Redesigning a minibinder against a Bradyrhizobium multi-ubiquitin domain-containing protein

The target was a multi-ubiquitin domain-containing protein from Bradyrhizobium, possibly just one domain of it. Its site was made mostly of strands and loops, with a helix alongside, and mixed nonpolar patches with polar and charged side chains.

Target sequence: MSEAGKIDVKVRYPEDDDKLHDHKVHRDETLGSFKSRVLVAFGLTEGVDEKGELITFGLFHEHKALKEPETLGSVAGDADELHLKLERQRHYFFYKKHEIRSATPTATGARIKAMIKAVDPDFDLSHTLIEEGHGHGEDKVIEDGQIVSLKVDSAHPVKHFFSKPPTNFGAR

Starting 66-residue binder: QYDYEEMKKLSPGEMDRLMKAREELADKIQEGEQPAIELLRVIAKLDPPMKPAVEKMIAEVEAAQQ

Computed backbone of the complex, before any changes:
């Protein structure tokens, strides 16, 4: 069915029940190039929305997020047909009950604290920021200079933070 | 508003490069993968508030390659 060096690709975007079938995609086309064409076909745009939140889209194959430098051929292997999911990605986190949206996909611990302070004036910037563990995972201390990803999609659950007073040695 | 003020200083080409670099860094961090030094340098140049954190990460990557 496919020509040499080409594959059939089906993309679904479940949020709007949109589908795309592209019969003759070159195996050497990158996922980044292909995603751009898919977004145009679905009338979708990446960027900061009206609520100040960065919205992006990712292509997924068998529940795994694909990376833009990969090629369609490397993902398909020997198959002549590839099924992909387009997924909308949010960028936000929780602090207590506050849902805090981000215009950037990453932030330092210091930046996260500043974003918390903007919505919770009682937040103490000197406190230690802690990321809650998921399931059986342990809580993680987030240092002020540490870079944290805020991307949320089916493979990356939203982060929840809390804080504790810093450890004082000799202070009373 | 933080990102709006910094983005106003970039050309359209620089803006596109920064947005792509930011997304790639987010992916690397979430997957526990080591980011490429050239990626980190793009962010350090185009995203001044991130520069100190990114330069620390560059130093850590370089140390790990020894």
């Amino acid at each position: 069915m496919s020509e040499a060096g080409k594959i059939d690709v089906k993309v679904r975007y479940p949020e709007d029940d949109d589908k795309l079938h592209d019969h003759k995609v070159h195996r050497d086309e990158t996922l980044g190039s292909f995603k751009s064409r898919v977004l145009v076909a679905f009338g979708l745009t990446e960027g900061v929305d009206e609520k100040g939140e960065l919205i992006t889209f990712g292509l997924f194959h068998e529940h795994k997020a694909l990376k833009e430098p990969e090629t369609l051929g490397s993902v398909a292997g020997d198959a002549d047909e590839l099924h992909l999911k387009l997924e909308r990605q949010r960028h936000y986190f929780f602090y207590k009950k506050h849902e805090i949206r981000s215009a950037t996909p990453t932030a330092t611990g210091a930046r996260i604290k500043a974003m918390i302070k903007a919505v919770d004036p009682d937040f103490d910037l000197s406190h230690t920021l802690i990321e809650e563990g998921h399931g059986h995972g342990e809580d993680k201390v987030i240092e002020d200079g540490q870079i944290v990803s805020l991307k949320v999609d089916s493979a990356h659950p939203v982060k929840h933070f809390f804080s504790k007073p810093p450890t004082n040695f000799g202070a009373r | 508003q933080y990102d709006y003020e910094e983005m106003k200083k970039l050309s359209p080409g620089e803006m596109d490069r920064l947005m792509k670099a930011r997304e790639e860094l987010a992916d690397k961090i979430q997957e526990g993968e080591q980011p490429a030094i050239e990626l980190l340098r793009v962010i350090a140049k185009l995203d001044p508030p991130m520069k100190p954190a990114v330069e620390k990460m560059i130093a850590e990557v370089e140390a790990a390659q020894q």

Binder helix 2 lay across target P105, I147, S149 and K151, helix 4 also covered I147, and the N-terminus reached target T104 and R111. All structures and outcomes here were predicted by a model, and none was checked in the lab. Each round's substitutions were made in the binder, on the current lead, and compared with it.

Round 1 was M19Q/R22H in helix 2, where M19 had grazed target G47 and R22 had rested on target P105. The variant was predicted to bind far better and became the current lead. Q19 packed against target L54 and hydrogen-bonded to the A103 backbone, while H22 lay along target T104, P105 and T106, hydrogen-bonding to T106. Binder D3 gained a salt bridge to target R111, and Y4 settled onto target V48 and A103, although A26 lost its backbone hydrogen bond to target S149. The new polar pairings probably seated the helix better, but the credit could not be divided.

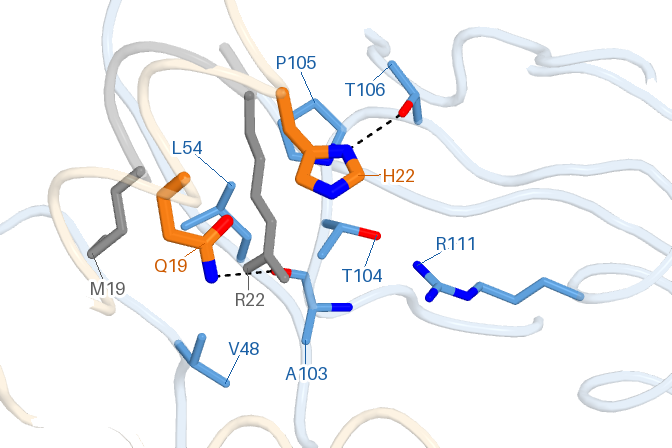
M19Q/R22H near target L54, A103 and T104 to T106, with old side chains in gray, new ones in orange and target residues in blue. The close-ups each come from a single predicted structure, whose polar contacts are dashed; the discussion ignores those that don't recur across predictions.

Round 2 tried E33W, at a loop position that had only brushed target K67. The calculation strongly disfavored it, and no reliable complex emerged. So faint an original contact did little to explain this.

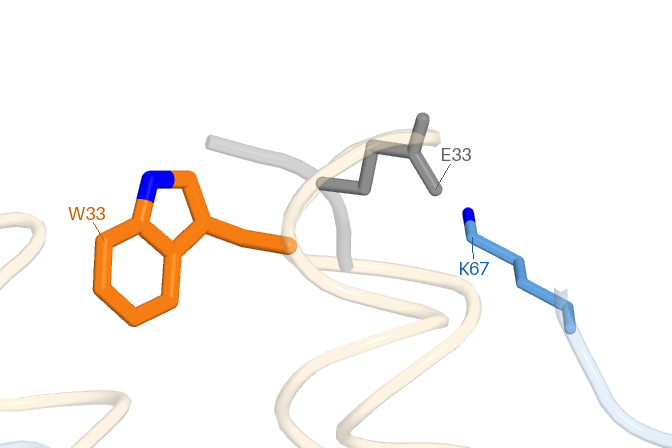
E33W beside target K67, with the variant laid onto the earlier design's pose.

Round 3 combined D3Y/E23L. D3 had paired with target R111, while E23 had a salt bridge to target K151, a hydrogen bond to H91 and packing against P105. This was a poorer predicted binder. Y3 lay on target T104, and L23 on target T56 and P105. Losing the charge pairs was a plausible cause.

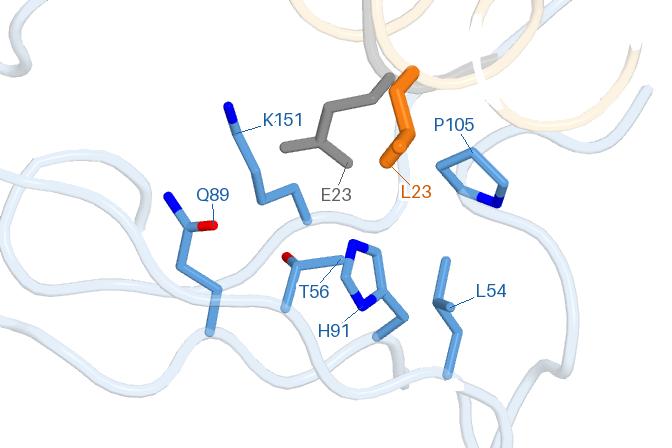
E23L among target T56, H91, P105 and K151.

In round 4, Q19M/A26D replaced the glutamine bonded to the target A103 backbone and the alanine resting on target P105. The result was far inferior by the score. M19 still touched target L54 but lacked the hydrogen bond. D26 bonded to target S149 and K151, yet binder E23 lost hold of target H91 and P105. The new polar contacts apparently could not make up for those lost.

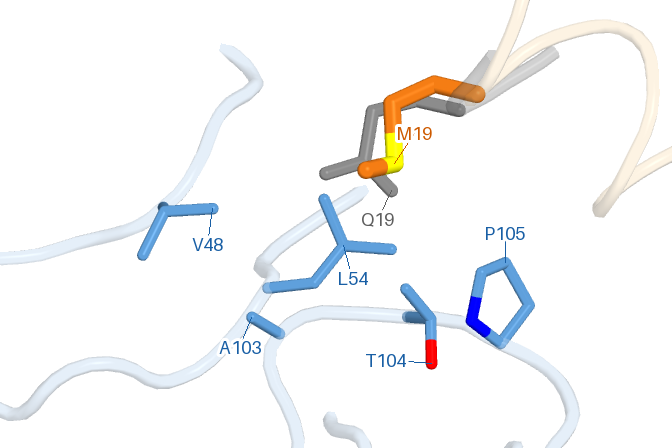
Q19M near target L54 and A103.

Round 5, A26H/A53W, changed the alanines facing target P105 and I147, respectively. It was expected to be a much weaker binder and could not be placed with confidence. Either ring may have been too large for a close-fitting spot.

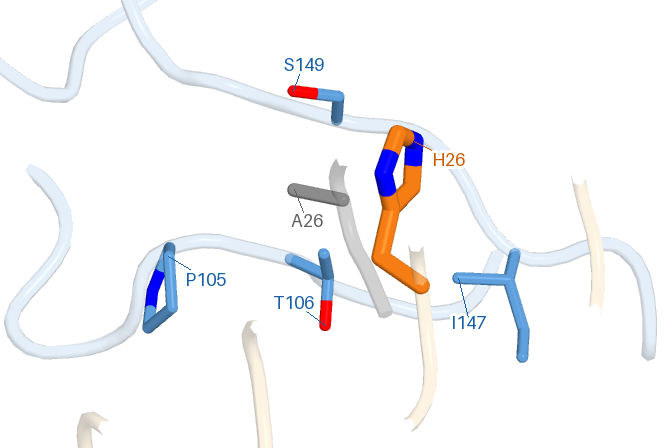
A26H near target P105, T106, I147 and S149.

Round 6 brought D27S/D47E, at aspartates that had formed salt bridges with target K151 and R111, respectively. It was predicted to bind far worse. S27 hardly reached K151, E47 had no lasting contact, and binder D3 and Y4 lost their round 1 gains. Both bridges disappeared, even though E47 kept its charge, suggesting that side-chain length could matter too.

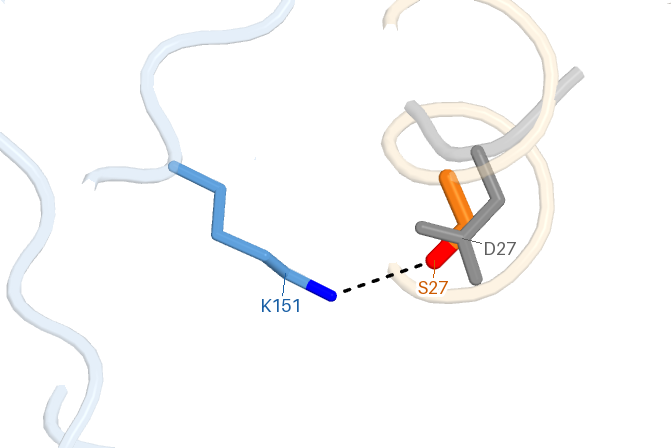
D27S beside target K151.

Round 7 tested E23Q, at the glutamate linking target H91 and K151. The calculation disfavored it. Q23 merely packed against target T56, having lost both polar links. Since glutamine is nearly the same shape, the missing charge was the likely reason.

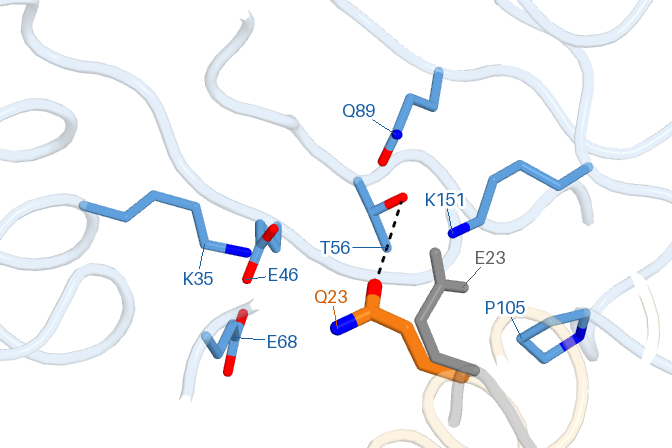
E23Q near target T56, P105 and K151.

Round 8 was E33N/D47N, involving the loop acids that had skimmed target K67 and paired with target R111. It was a much poorer predicted binder, with no dependable placement. Neutralizing D47 may have mattered, but E33 had changed too, and it had already proved sensitive on its own.

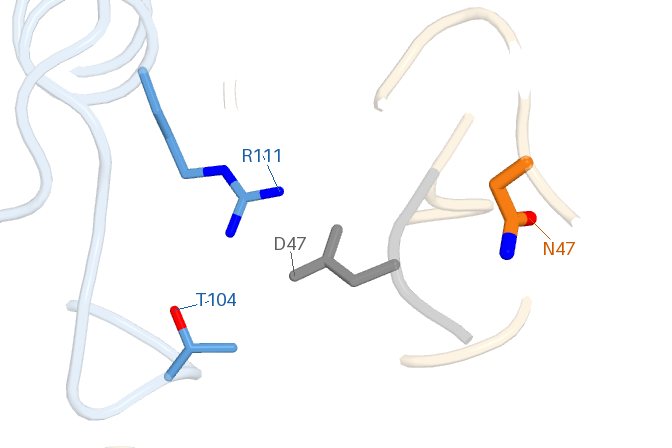
D47N near target T104 and R111, with the variant laid onto the earlier design's pose.

Round 9 made L25F in helix 2, where leucine had nestled against target T106 and I147. It was far inferior by the score, and the binding mode became uncertain. A rigid ring probably could not fit where the branched chain had.

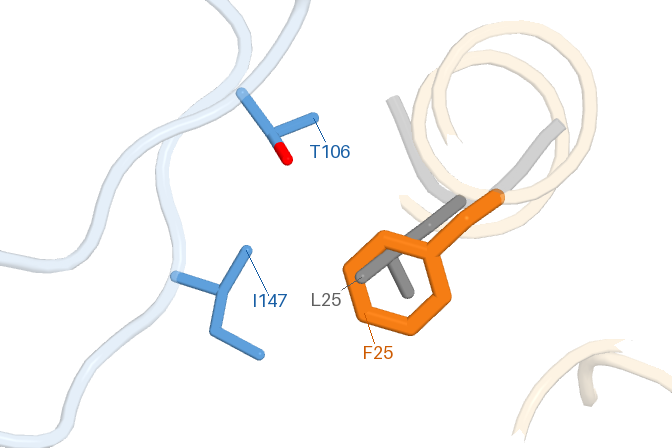
L25F beside target T106 and I147.

Round 10 took E23L alone, again replacing the partner of target H91 and K151. It was predicted to bind worse. L23 packed on target T56 and P105, and binder H22 lost its packing on target T106. As with glutamine, neutral packing seemed no substitute for the acid's bonds. This also showed that E23L could account for a decline in round 3 without D3Y.

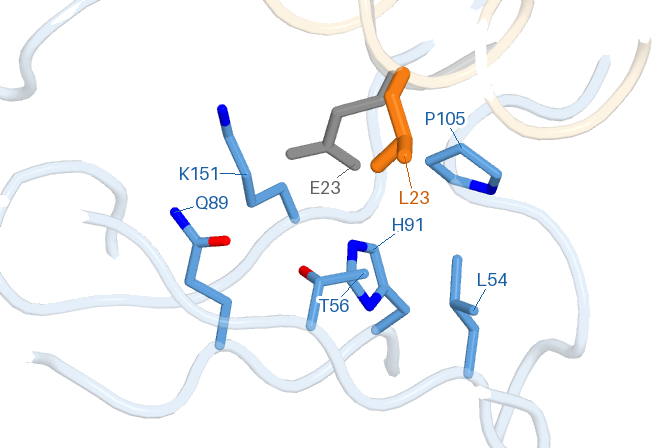
E23L near target T56, H91, P105 and K151.

Round 11 paired D3P/I29Y, at the aspartate bridging to target R111 and a helix 2 isoleucine lying on target I147. The calculation heavily disfavored the pair and gave no trustworthy arrangement. Proline could not form the salt bridge and tyrosine may have crowded I147, but their effects were inseparable.

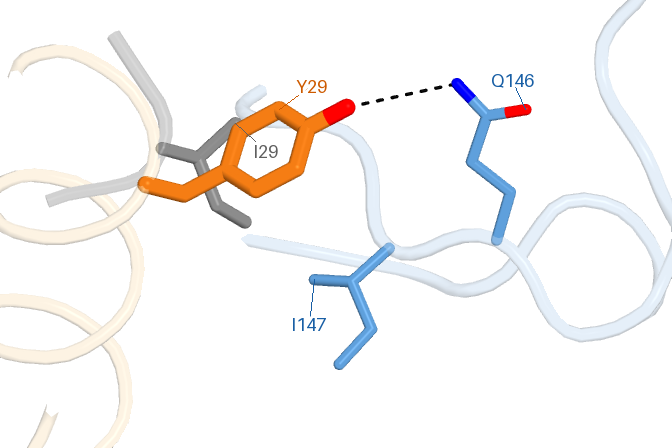
I29Y near target Q146 and I147.

Round 12 tried H22F, at the histidine lining target T104 to T106 and hydrogen-bonding to T106. It was expected to be a far weaker binder, and the model found no convincing complex. Phenylalanine is larger and has no side-chain hydrogen-bonding groups, so a ring alone was apparently insufficient.

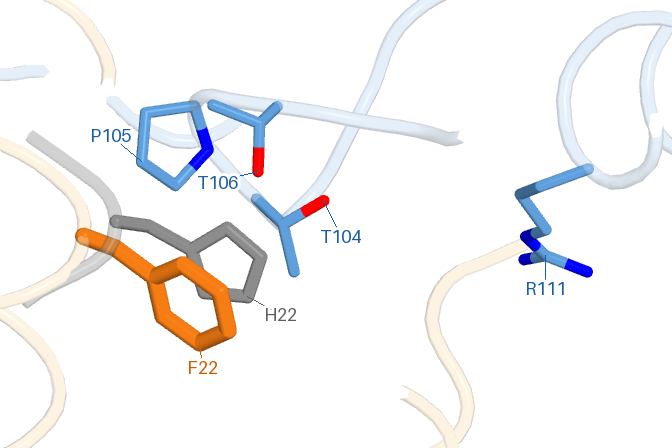
H22F beside target T104, P105 and T106.

Round 13 was A53F in helix 4, where the methyl group had met target I147. It was predicted to bind much worse. F53 lay on target T108 and G145 instead, while binder Q19 and E23 lost their hydrogen bonds to target A103 and H91. The bulk probably shifted the whole binder, which would also fit the round 5 result with tryptophan.

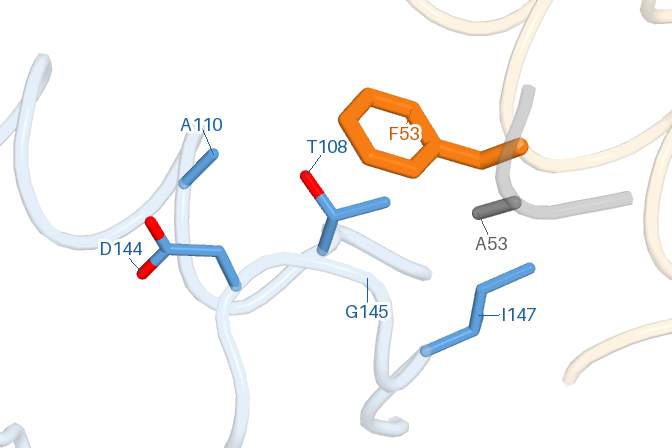
A53F near target T108, G145 and I147.

In round 14, H22Q again replaced the histidine bonded to target T106. This was a far poorer predicted binder. Q22 touched only target P105, much as the original arginine had, and the round 1 gains of binder D3 and Y4 vanished. Taken with H22F, this suggested that the position needed both a compact ring and a hydrogen-bonding group.

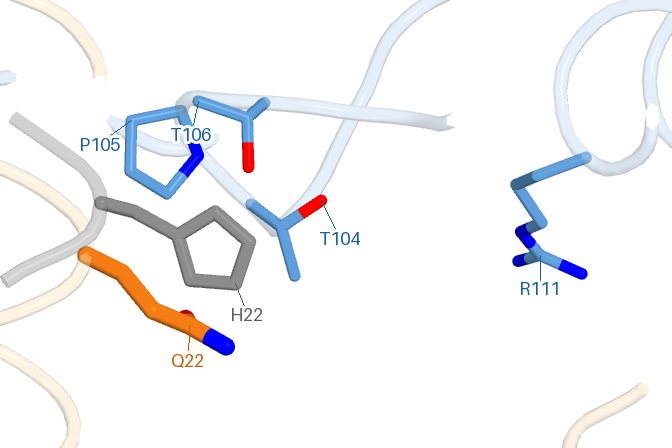
H22Q near target T104, P105 and T106.

Round 15 introduced Q30D in helix 2, where glutamine had packed against and hydrogen-bonded to target S149 and H156. It was superior by the score and became the current lead. D30 kept the S149 hydrogen bond and the H156 packing but added nothing, so the contacts did not explain the gain. A negative charge near target K151 and K159 may have helped.

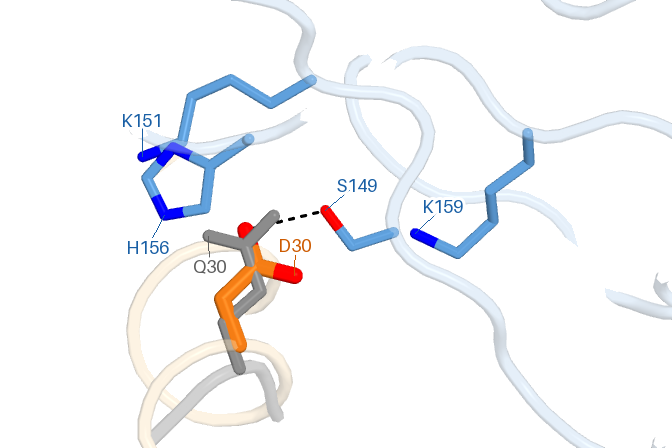
Q30D among target S149, K151, H156 and K159.

Round 16 combined Q1N/M57Y. Q1 had no persistent target contact, and M57 in helix 4 had covered target I147. The calculation strongly disfavored the variant. N1 remained unengaged, Y57 scarcely met I147, and binder E23 lost its bonds to target H91 and K151. A poorly fitting tyrosine was the likelier cause, though it was not tested alone.

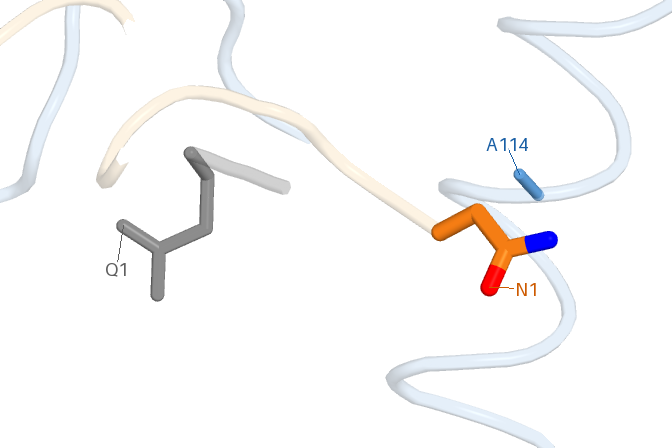
Q1N near target A114, with the old binder laid onto the new pose.

Round 17 was D16M/V54A. D16 in helix 2 had no regular target partner, and V54 in helix 4 had just grazed target I147. It was expected to be a much weaker binder. Neither position changed its contacts, but binder E23 lost target H91 and K151 and sat near the like-charged target E68, while binder D30 paired with K151. The cause was unclear, though altered packing within the binder could have shifted helix 2.

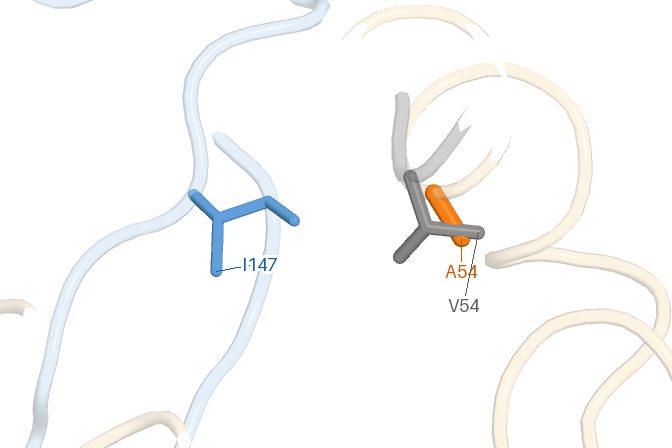
V54A beside target I147.

The best design overall was the round 15 lead, carrying M19Q/R22H/Q30D. It was predicted to bind far better than the starting design, with a confidently modelled interface.

Final sequence: QYDYEEMKKLSPGEMDRLQKAHEELADKIDEGEQPAIELLRVIAKLDPPMKPAVEKMIAEVEAAQQ

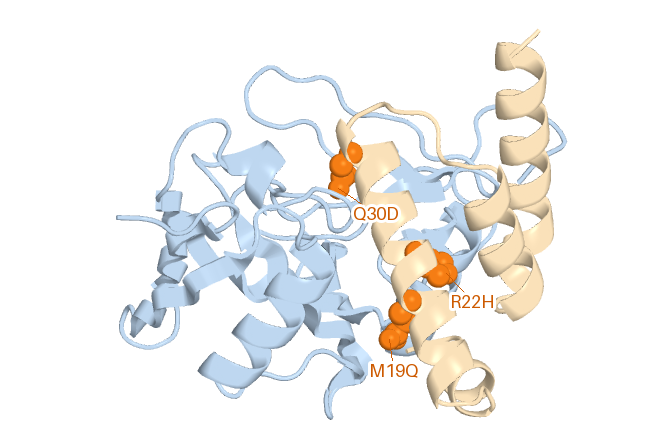
The final complex, with the target in pale blue, the binder in pale orange and side chains that differ from the start as orange spheres.

For this target, the predictions favored a binder anchored by helix 2, with histidine at 22 against target T104 to T106, glutamate at 23 linking target H91 and K151, and aspartate at 30 by target S149 and H156. Binder Q19 at the target A103 backbone, D27 at target K151, and D3 and D47 at target R111 completed the polar pattern, although none was tested singly. Around target P105 and I147, the favored surface was small or aliphatic, made of binder L25, A26, I29, M50, A53 and M57. The calculations argued against adding aromatic bulk there, replacing H22 or neutralizing E23, and for caution even at lightly engaged positions such as binder E33.